Target, cystatin-13: MARFLQTLLFLVIMVEFVSRRVEAWGSPQIVRPFEDIPKSYVYVQHALWYAMKEYNKASNDLYNFRVVDILKSQEQITDSLEYYLEVNIARTMCKKIAGDNENCLFQQDPKMKKMVFCIFIVSSKPWKFELKMLKKQCKDI

Starting minibinder: DEEIKEYLLKRIVLLFVGRRAYKKAAKKKGISEEAAQQFIDMFDEKINSLTEELKKQPGAEEYLETAKQYQ

Folding the sequences together gives this model.
Amino acid sequence: MARFLQTLLFLVIMVEFVSRRVEAWGSPQIVRPFEDIPKSYVYVQHALWYAMKEYNKASNDLYNFRVVDILKSQEQITDSLEYYLEVNIARTMCKKIAGDNENCLFQQDPKMKKMVFCIFIVSSKPWKFELKMLKKQCKDI
Amino acid sequence: DEEIKEYLLKRIVLLFVGRRAYKKAAKKKGISEEAAQQFIDMFDEKINSLTEELKKQPGAEEYLETAKQYQ
């Protein structure tokens, strides 16, 4: 009796588990909107670091850009952790060919100063050490 | 109603699986325990928040039992 009930319970649990996996993966009809998250949050800083690395890599400018202000930081959970970031970035005194330097001073000469407003959307899967740029939209200011 | 519980369960499961995989990968990459703990704590915060929301839903017990299998 106990072995039959244990076997039956195991089979019921396995069938229910498979059914729920199919339902959970097959019908995600609700997507929560982006919600405000503190800019000091570790994942926000990490996503922004990645976005700036990609910005500078794709840029034709001679100099690296760095973040001046984080104007908005939001999070959404889908099949990944998604971050919506609005930032002001500015040209630094460090040339891109000299390599990365996180401590670069901003340009001081008015002729060299440049500020850009950007919207980034970054997808993060920390368990894969994977970051992707979903959106990059920038304009000079 | 039922869509909300399925949504919450899928996110909780994603975060449990992600947390476990992150712990393994961080150890392999030689990431310091202190640095890895910051990400682990954030997984736990999100899991706890979603689990508390799921507990408020009618008929959540079987969904909570399913989520525990991934813990």

The site on cystatin-13 combined helical residues (V42, Y43, H46, P126, W127), strand residues (including E75, I77, L81 and F129) and loop residues (including I30, R32, E35, T78 and D79). All structures and outcomes below were computed, and none was tested experimentally.

In the starting binder's first helix, Y7 lay against target I30 and R32, R11 hydrogen-bonded to the backbone of target I77, and L14 and Y22 met target W127. Binder Y22, A25, K29 and I31 gathered around target F129. In the second helix, Q38, F39 and M42 covered the target's V42/Y43 patch, F43 met target P126 and W127, and K46 and E53 formed salt bridges with target E75 and R32, respectively. Each mutant was made from the best binder so far, called the parent.

## Mutant 1

E6->L with K46->V left predicted binding about the same. The binder adopted a different pose, in which L6, at a formerly uninvolved position, reached target F129. V46 could not keep the lysine's salt bridge to target E75 and instead met target V18, S19 and V22. The new nonpolar contacts brought no net advantage, and the parent was kept.

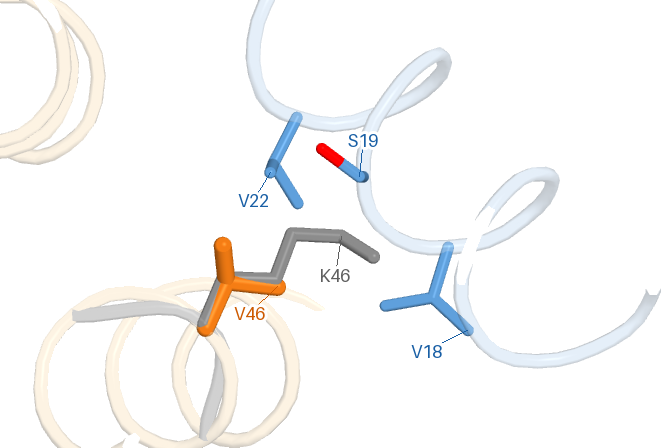
K46->V with target V18, S19 and V22, the old binder overlaid on the new pose (old side chain gray, new orange, target residues blue). Each close-up shows one of several predicted models, with close polar atoms joined by dashes; the text counts only contacts that most of the models share.

## Mutant 2

Combining A25->I and E45->I weakened the modelled interaction. Binder A25 had sat against target F129 and E45 had only grazed target Y41, but the mutant could not be placed reliably. A branched side chain may have crowded F129, although the two changes were not separated.

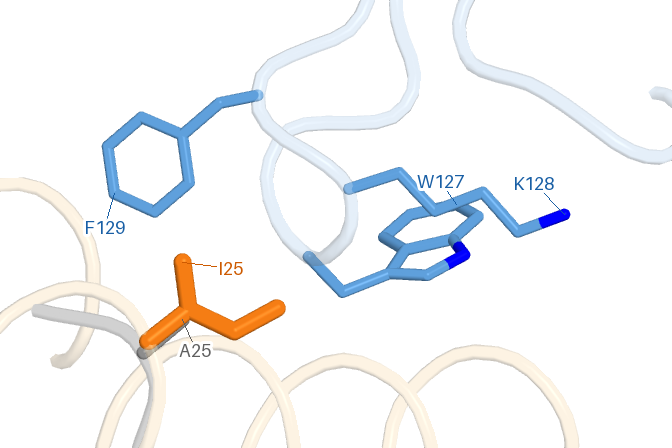
A25->I overlaid on the parent's pose, with target W127, K128 and F129.

## Mutant 3

Q38->L produced a predicted gain and became the parent. Both side chains rested on target V42 from the second helix. Leucine may have suited the nonpolar valine in this setting, but no new contact appeared to explain the gain.

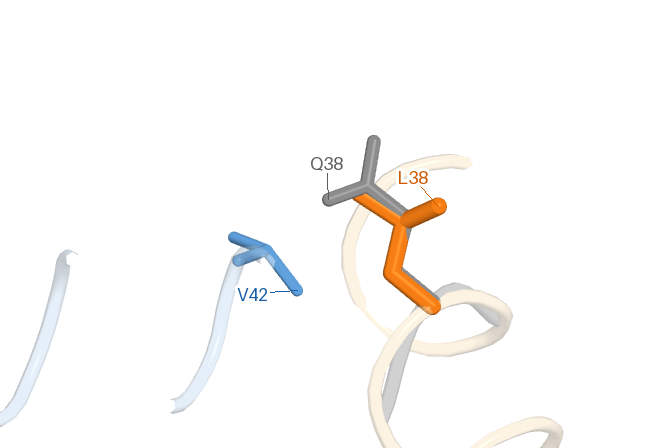
Q38->L with target V42, the old binder overlaid on the new pose.

## Mutant 4

The pair F39->W and F43->L ranked far lower. In the parent, binder F39 lay against target Y43, H46 and P126, and F43 against target P126 and W127. The mutant had no dependable pose. Leucine may have been a poor substitute for a flat ring beside proline and tryptophan, though this pair alone could not show which change was responsible.

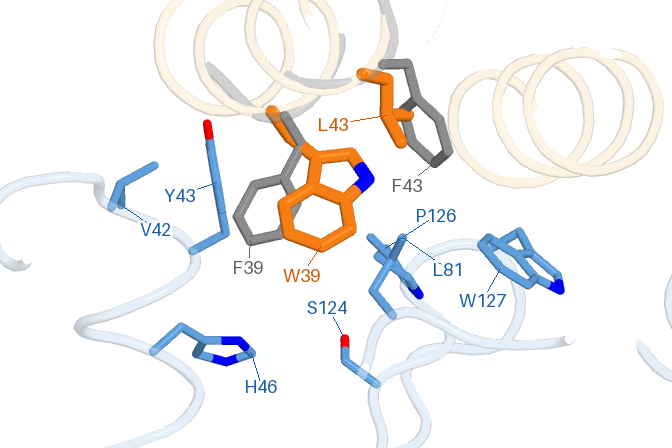
F39->W and F43->L overlaid on the parent's pose, with target residues including Y43, H46, P126 and W127.

## Mutant 5

Predicted affinity fell sharply with E6->H and M42->Q. Binder E6 had no stable partner, whereas M42 had touched target Y43 and L81. A flexible amide may have covered that patch poorly, but the mutant's placement was too uncertain to show this or to exclude an effect of H6.

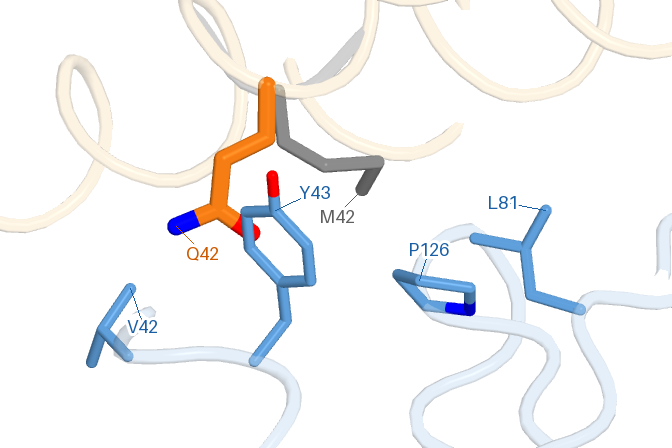
M42->Q overlaid on the parent's pose, with target V42, Y43, L81 and P126.

## Mutant 6

E6->Y together with K28->I was predicted to diminish binding. Binder position 28 stayed clear of the target, while Y6 reached target W127 in a different pose. The new aromatic contact apparently did not make up for leaving the parent's arrangement.

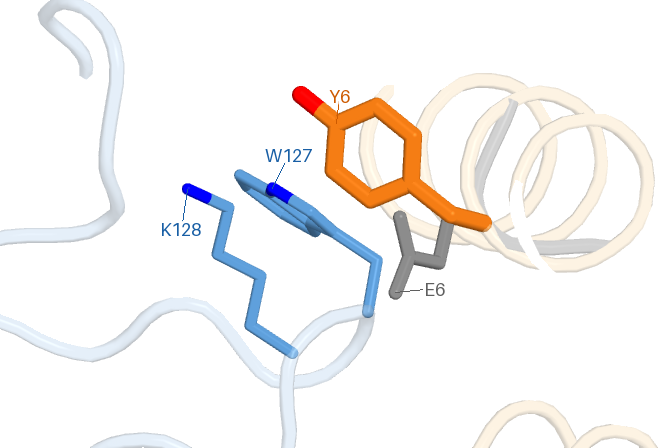
E6->Y with target W127 and K128, the old binder overlaid on the new pose.

## Mutant 7

With A21->R and F39->W, the modelled interaction grew stronger, and both changes were carried forward. Binder R21, like the alanine, only brushed target W127. W39 kept the phenylalanine's contacts with target Y43, H46 and P126, while L38 lost its contact with target V42. These contacts did not explain the gain. Tryptophan was evidently tolerated here, which pointed to F43->L as the likelier problem in mutant 4.

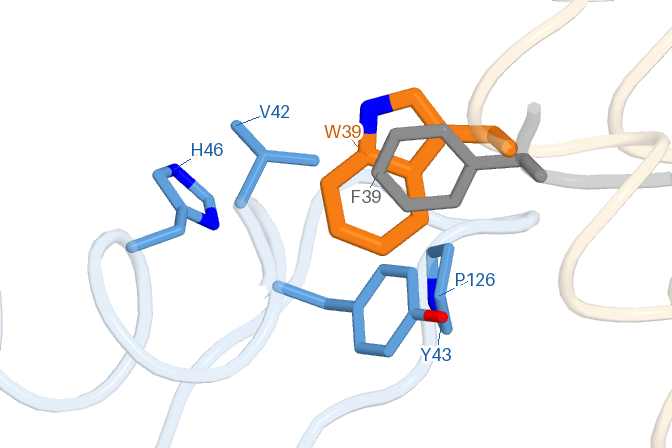
F39->W with target V42, Y43, H46 and P126.

## Mutant 8

A35->Y and M42->H together increased predicted affinity, giving the next parent. Binder Y35 reached target V42, where alanine had made no lasting contact. H42 stayed against target Y43, gave up methionine's contact with L81 and hydrogen-bonded to target E75. Histidine offers both a ring and a hydrogen-bond donor, which plausibly suited this mixed aromatic and acidic surface.

Elsewhere, binder Y7 gained a hydrogen bond to the backbone of target R32, L38 regained target V42, and K46 lost contact with target L81. Neither change could be credited alone.

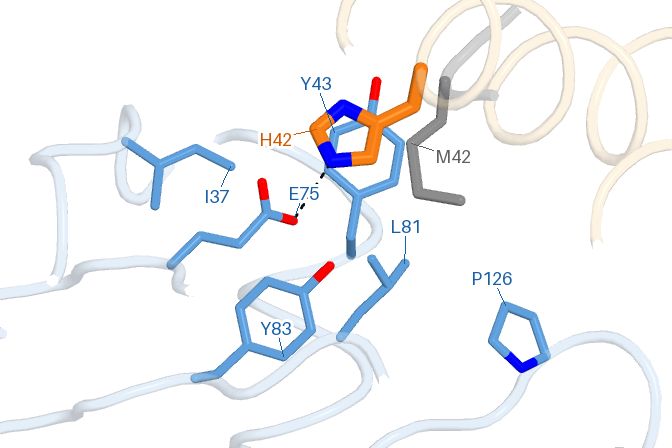
M42->H with target residues including I37, Y43, E75 and L81.

## Mutant 9

S49->R caused a large predicted loss. The binder's serine had no consistent partner, and the arginine formed a salt bridge with target E35. That favorable-looking pairing did not account for the result, and the parent was retained.

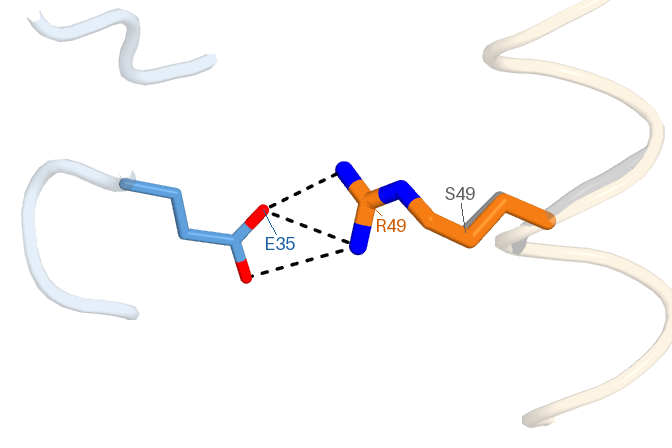
S49->R with target E35, the old binder overlaid on the new pose.

## Mutant 10

The mutant carrying R11->L and R21->M ranked far below the parent. Binder L11 still touched target I77 and T78 but could not reproduce arginine's hydrogen bonds to their backbone. M21 only skimmed target W127, against which R21 had by now settled. The pose shifted, and binder Y7 lost its hydrogen bond to target R32. The missing backbone bonds were a plausible cause, though both arginines were removed at once.

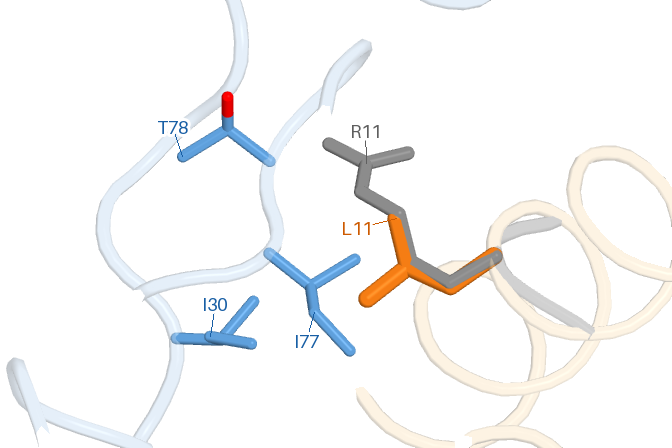
R11->L with target I30, I77 and T78, the old binder overlaid on the new pose.

## Mutant 11

I4->M with the reversion L38->Q was predicted to boost binding, and both were kept. Binder M4 lightly touched target I30 and R32, where isoleucine had grazed only I30. Q38 met target V42 as leucine had, and binder Y7 lost its backbone hydrogen bond to target R32. The contacts offered little explanation, but leucine at position 38 was evidently dispensable in this background.

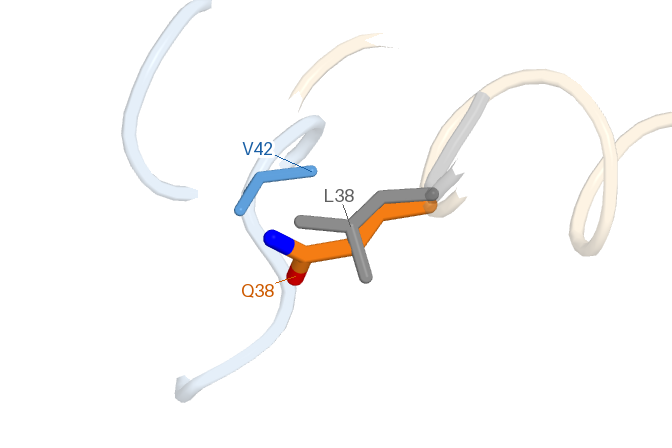
L38->Q with target V42.

## Mutant 12

E2->Y and Y22->N made the modelled interaction much weaker, leaving no trustworthy pose. Binder E2 had no regular contact, whereas Y22 had spanned target P126, W127 and F129. A short, polar asparagine probably could not cover these rings, although a contribution from Y2 was not excluded.

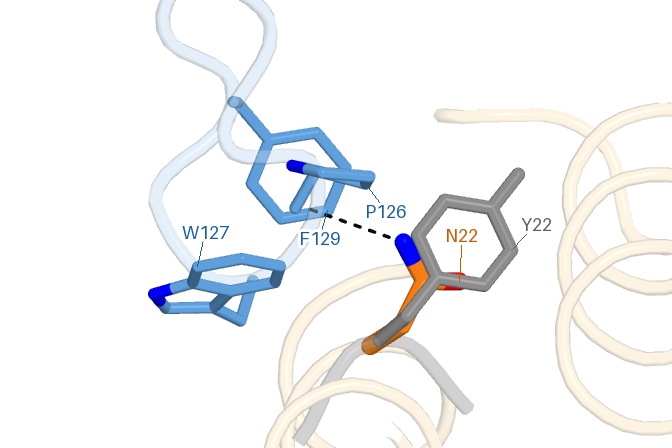
Y22->N with target P126, W127 and F129.

## Mutant 13

Predicted affinity increased with W39->V, which became the parent. Valine kept the tryptophan's contact with target Y43 but not with P126. Nearby, binder H42 exchanged its contact and hydrogen bond with target Y43 for contact with Y41, and binder F43 gained target L81. The smaller side chain may have let its neighbors settle more favorably against the target.

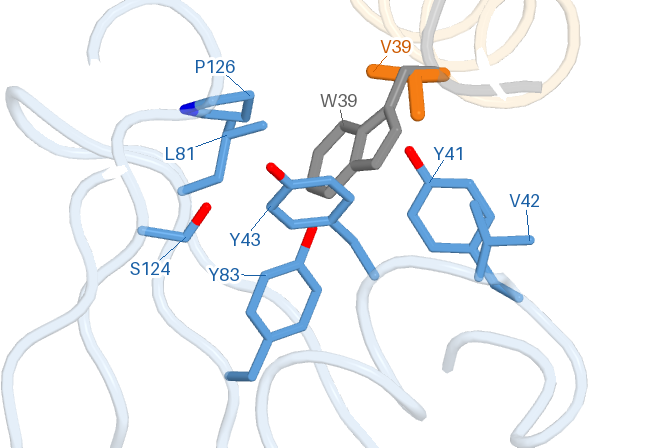
W39->V with target residues including Y41, Y43, L81 and P126.

## Mutant 14

M4->E made no appreciable difference to predicted binding. The binder traded methionine's nonpolar contact with target I30 for a salt bridge to target R32. The two interactions appeared roughly interchangeable, and M4 was retained.

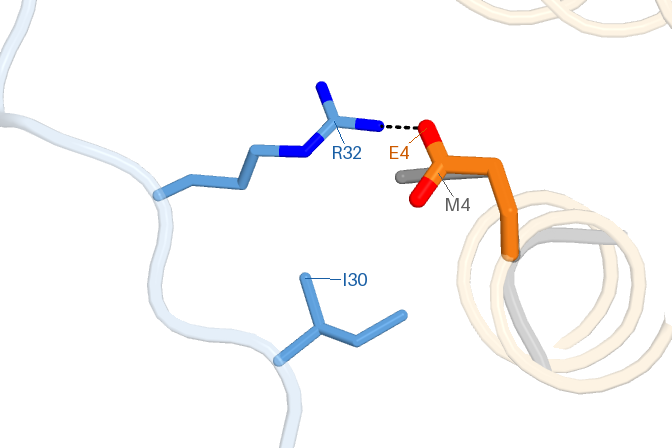
M4->E with target I30 and R32.

## Mutant 15

A large predicted loss followed K29->E and Y35->W. The binder took a different pose, in which E29 lacked the lysine's contact with target F129, and W35 met target M14 and V18 instead of V42 and Y43. Glutamate is shorter than lysine and less suited to an aromatic face, while tryptophan may have fitted the tyrosine's place poorly. Either could have displaced the binder.

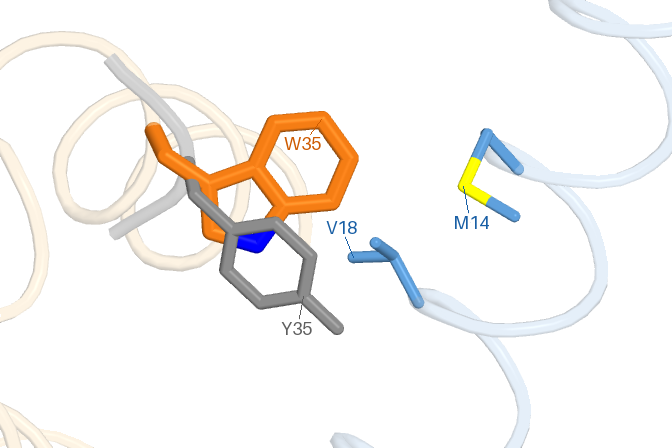
Y35->W with target M14 and V18, the old binder overlaid on the new pose.

## Mutant 16

G18->L plus A26->F sharply diminished predicted binding. Binder G18 and A26 had been just within reach of target W127 and F129, respectively. In the mutant's altered pose, L18 grazed target V18 and I77, and F26 had no steady partner. The added bulk may have kept the first helix from approaching the target's aromatic residues.

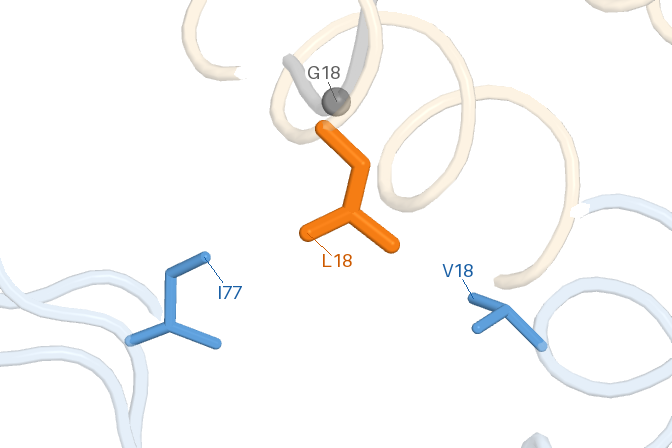
G18->L with target V18 and I77, the old binder overlaid on the new pose.

## Mutant 17

R11->H with F43->M ranked much lower, and its position on the target was uncertain. Histidine probably lacked the reach for arginine's hydrogen bonds to the backbone of target I77 and T78. Methionine removed the ring that had met target L81, P126 and W127. Both positions had also featured in earlier predicted losses, but neither was ever changed alone.

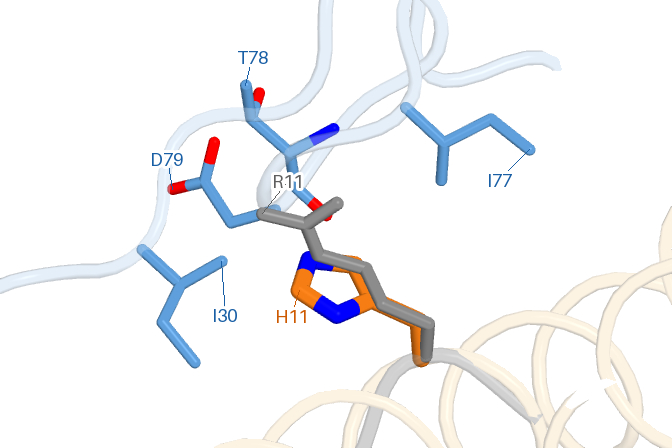
R11->H overlaid on the parent's pose, with target I30, I77, T78 and D79.

## Mutant 18

Y35->H alone greatly weakened the modelled interaction. Binder Y35 had covered target V42 and Y43, whereas the mutant yielded no reliable placement. The smaller, more polar ring presumably matched that patch poorly. Together with mutant 15, this suggested a preference for tyrosine over rings in general.

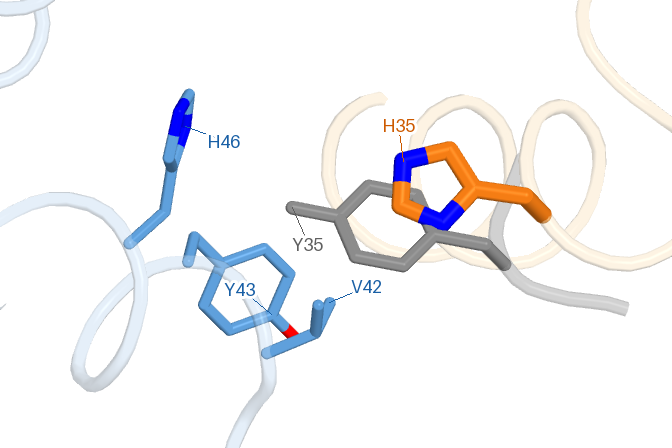
Y35->H with target V42, Y43 and H46.

## The final design

Mutant 13 was the best overall. It ranked far higher than the start, had a confidently predicted interface and carried the net changes I4->M, A21->R, A35->Y, F39->V and M42->H.

Final sequence: DEEMKEYLLKRIVLLFVGRRRYKKAAKKKGISEEYAQQVIDHFDEKINSLTEELKKQPGAEEYLETAKQYQ

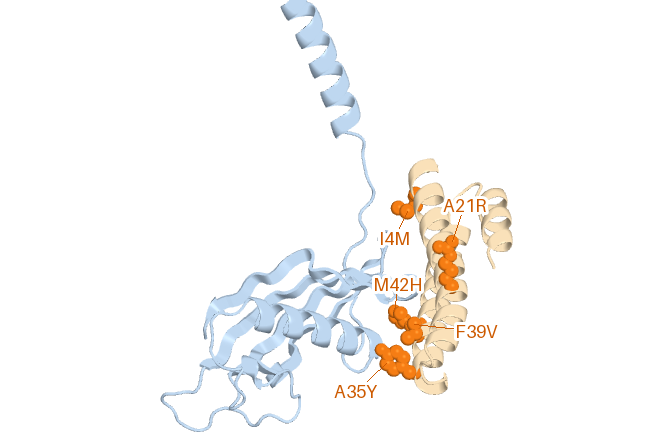
The final complex, with the target pale blue, the binder pale orange and side chains differing from the start as orange spheres.

## What the predictions favored

The predictions favored aromatic side chains at binder positions 22 and 43, against the target's P126/W127 surface, and a long hydrogen-bond donor, R11, at the backbone of target I77 and T78. Small residues at binder positions 18, 25 and 26 appeared to leave room for target W127 and F129, which were flanked by binder R21 and K29. All of these preferences were inferred from paired changes.

The most direct evidence concerned the target's V42/Y43 patch, where the binder fared better with tyrosine than histidine at position 35, and with valine than tryptophan at position 39. Beside them, the best design met target E75 with binder H42 and K46, and it retained Y7 and E53 at target R32. Binder positions 4 and 38 accepted either polar or nonpolar side chains.

The predictions argued against losing the aromatic or arginine anchors, adding bulk where the first helix approached the target closely, and introducing arginine at binder position 49. A new salt bridge or nonpolar contact did not by itself bring a predicted gain, and no mutant that moved to another pose ranked above its parent.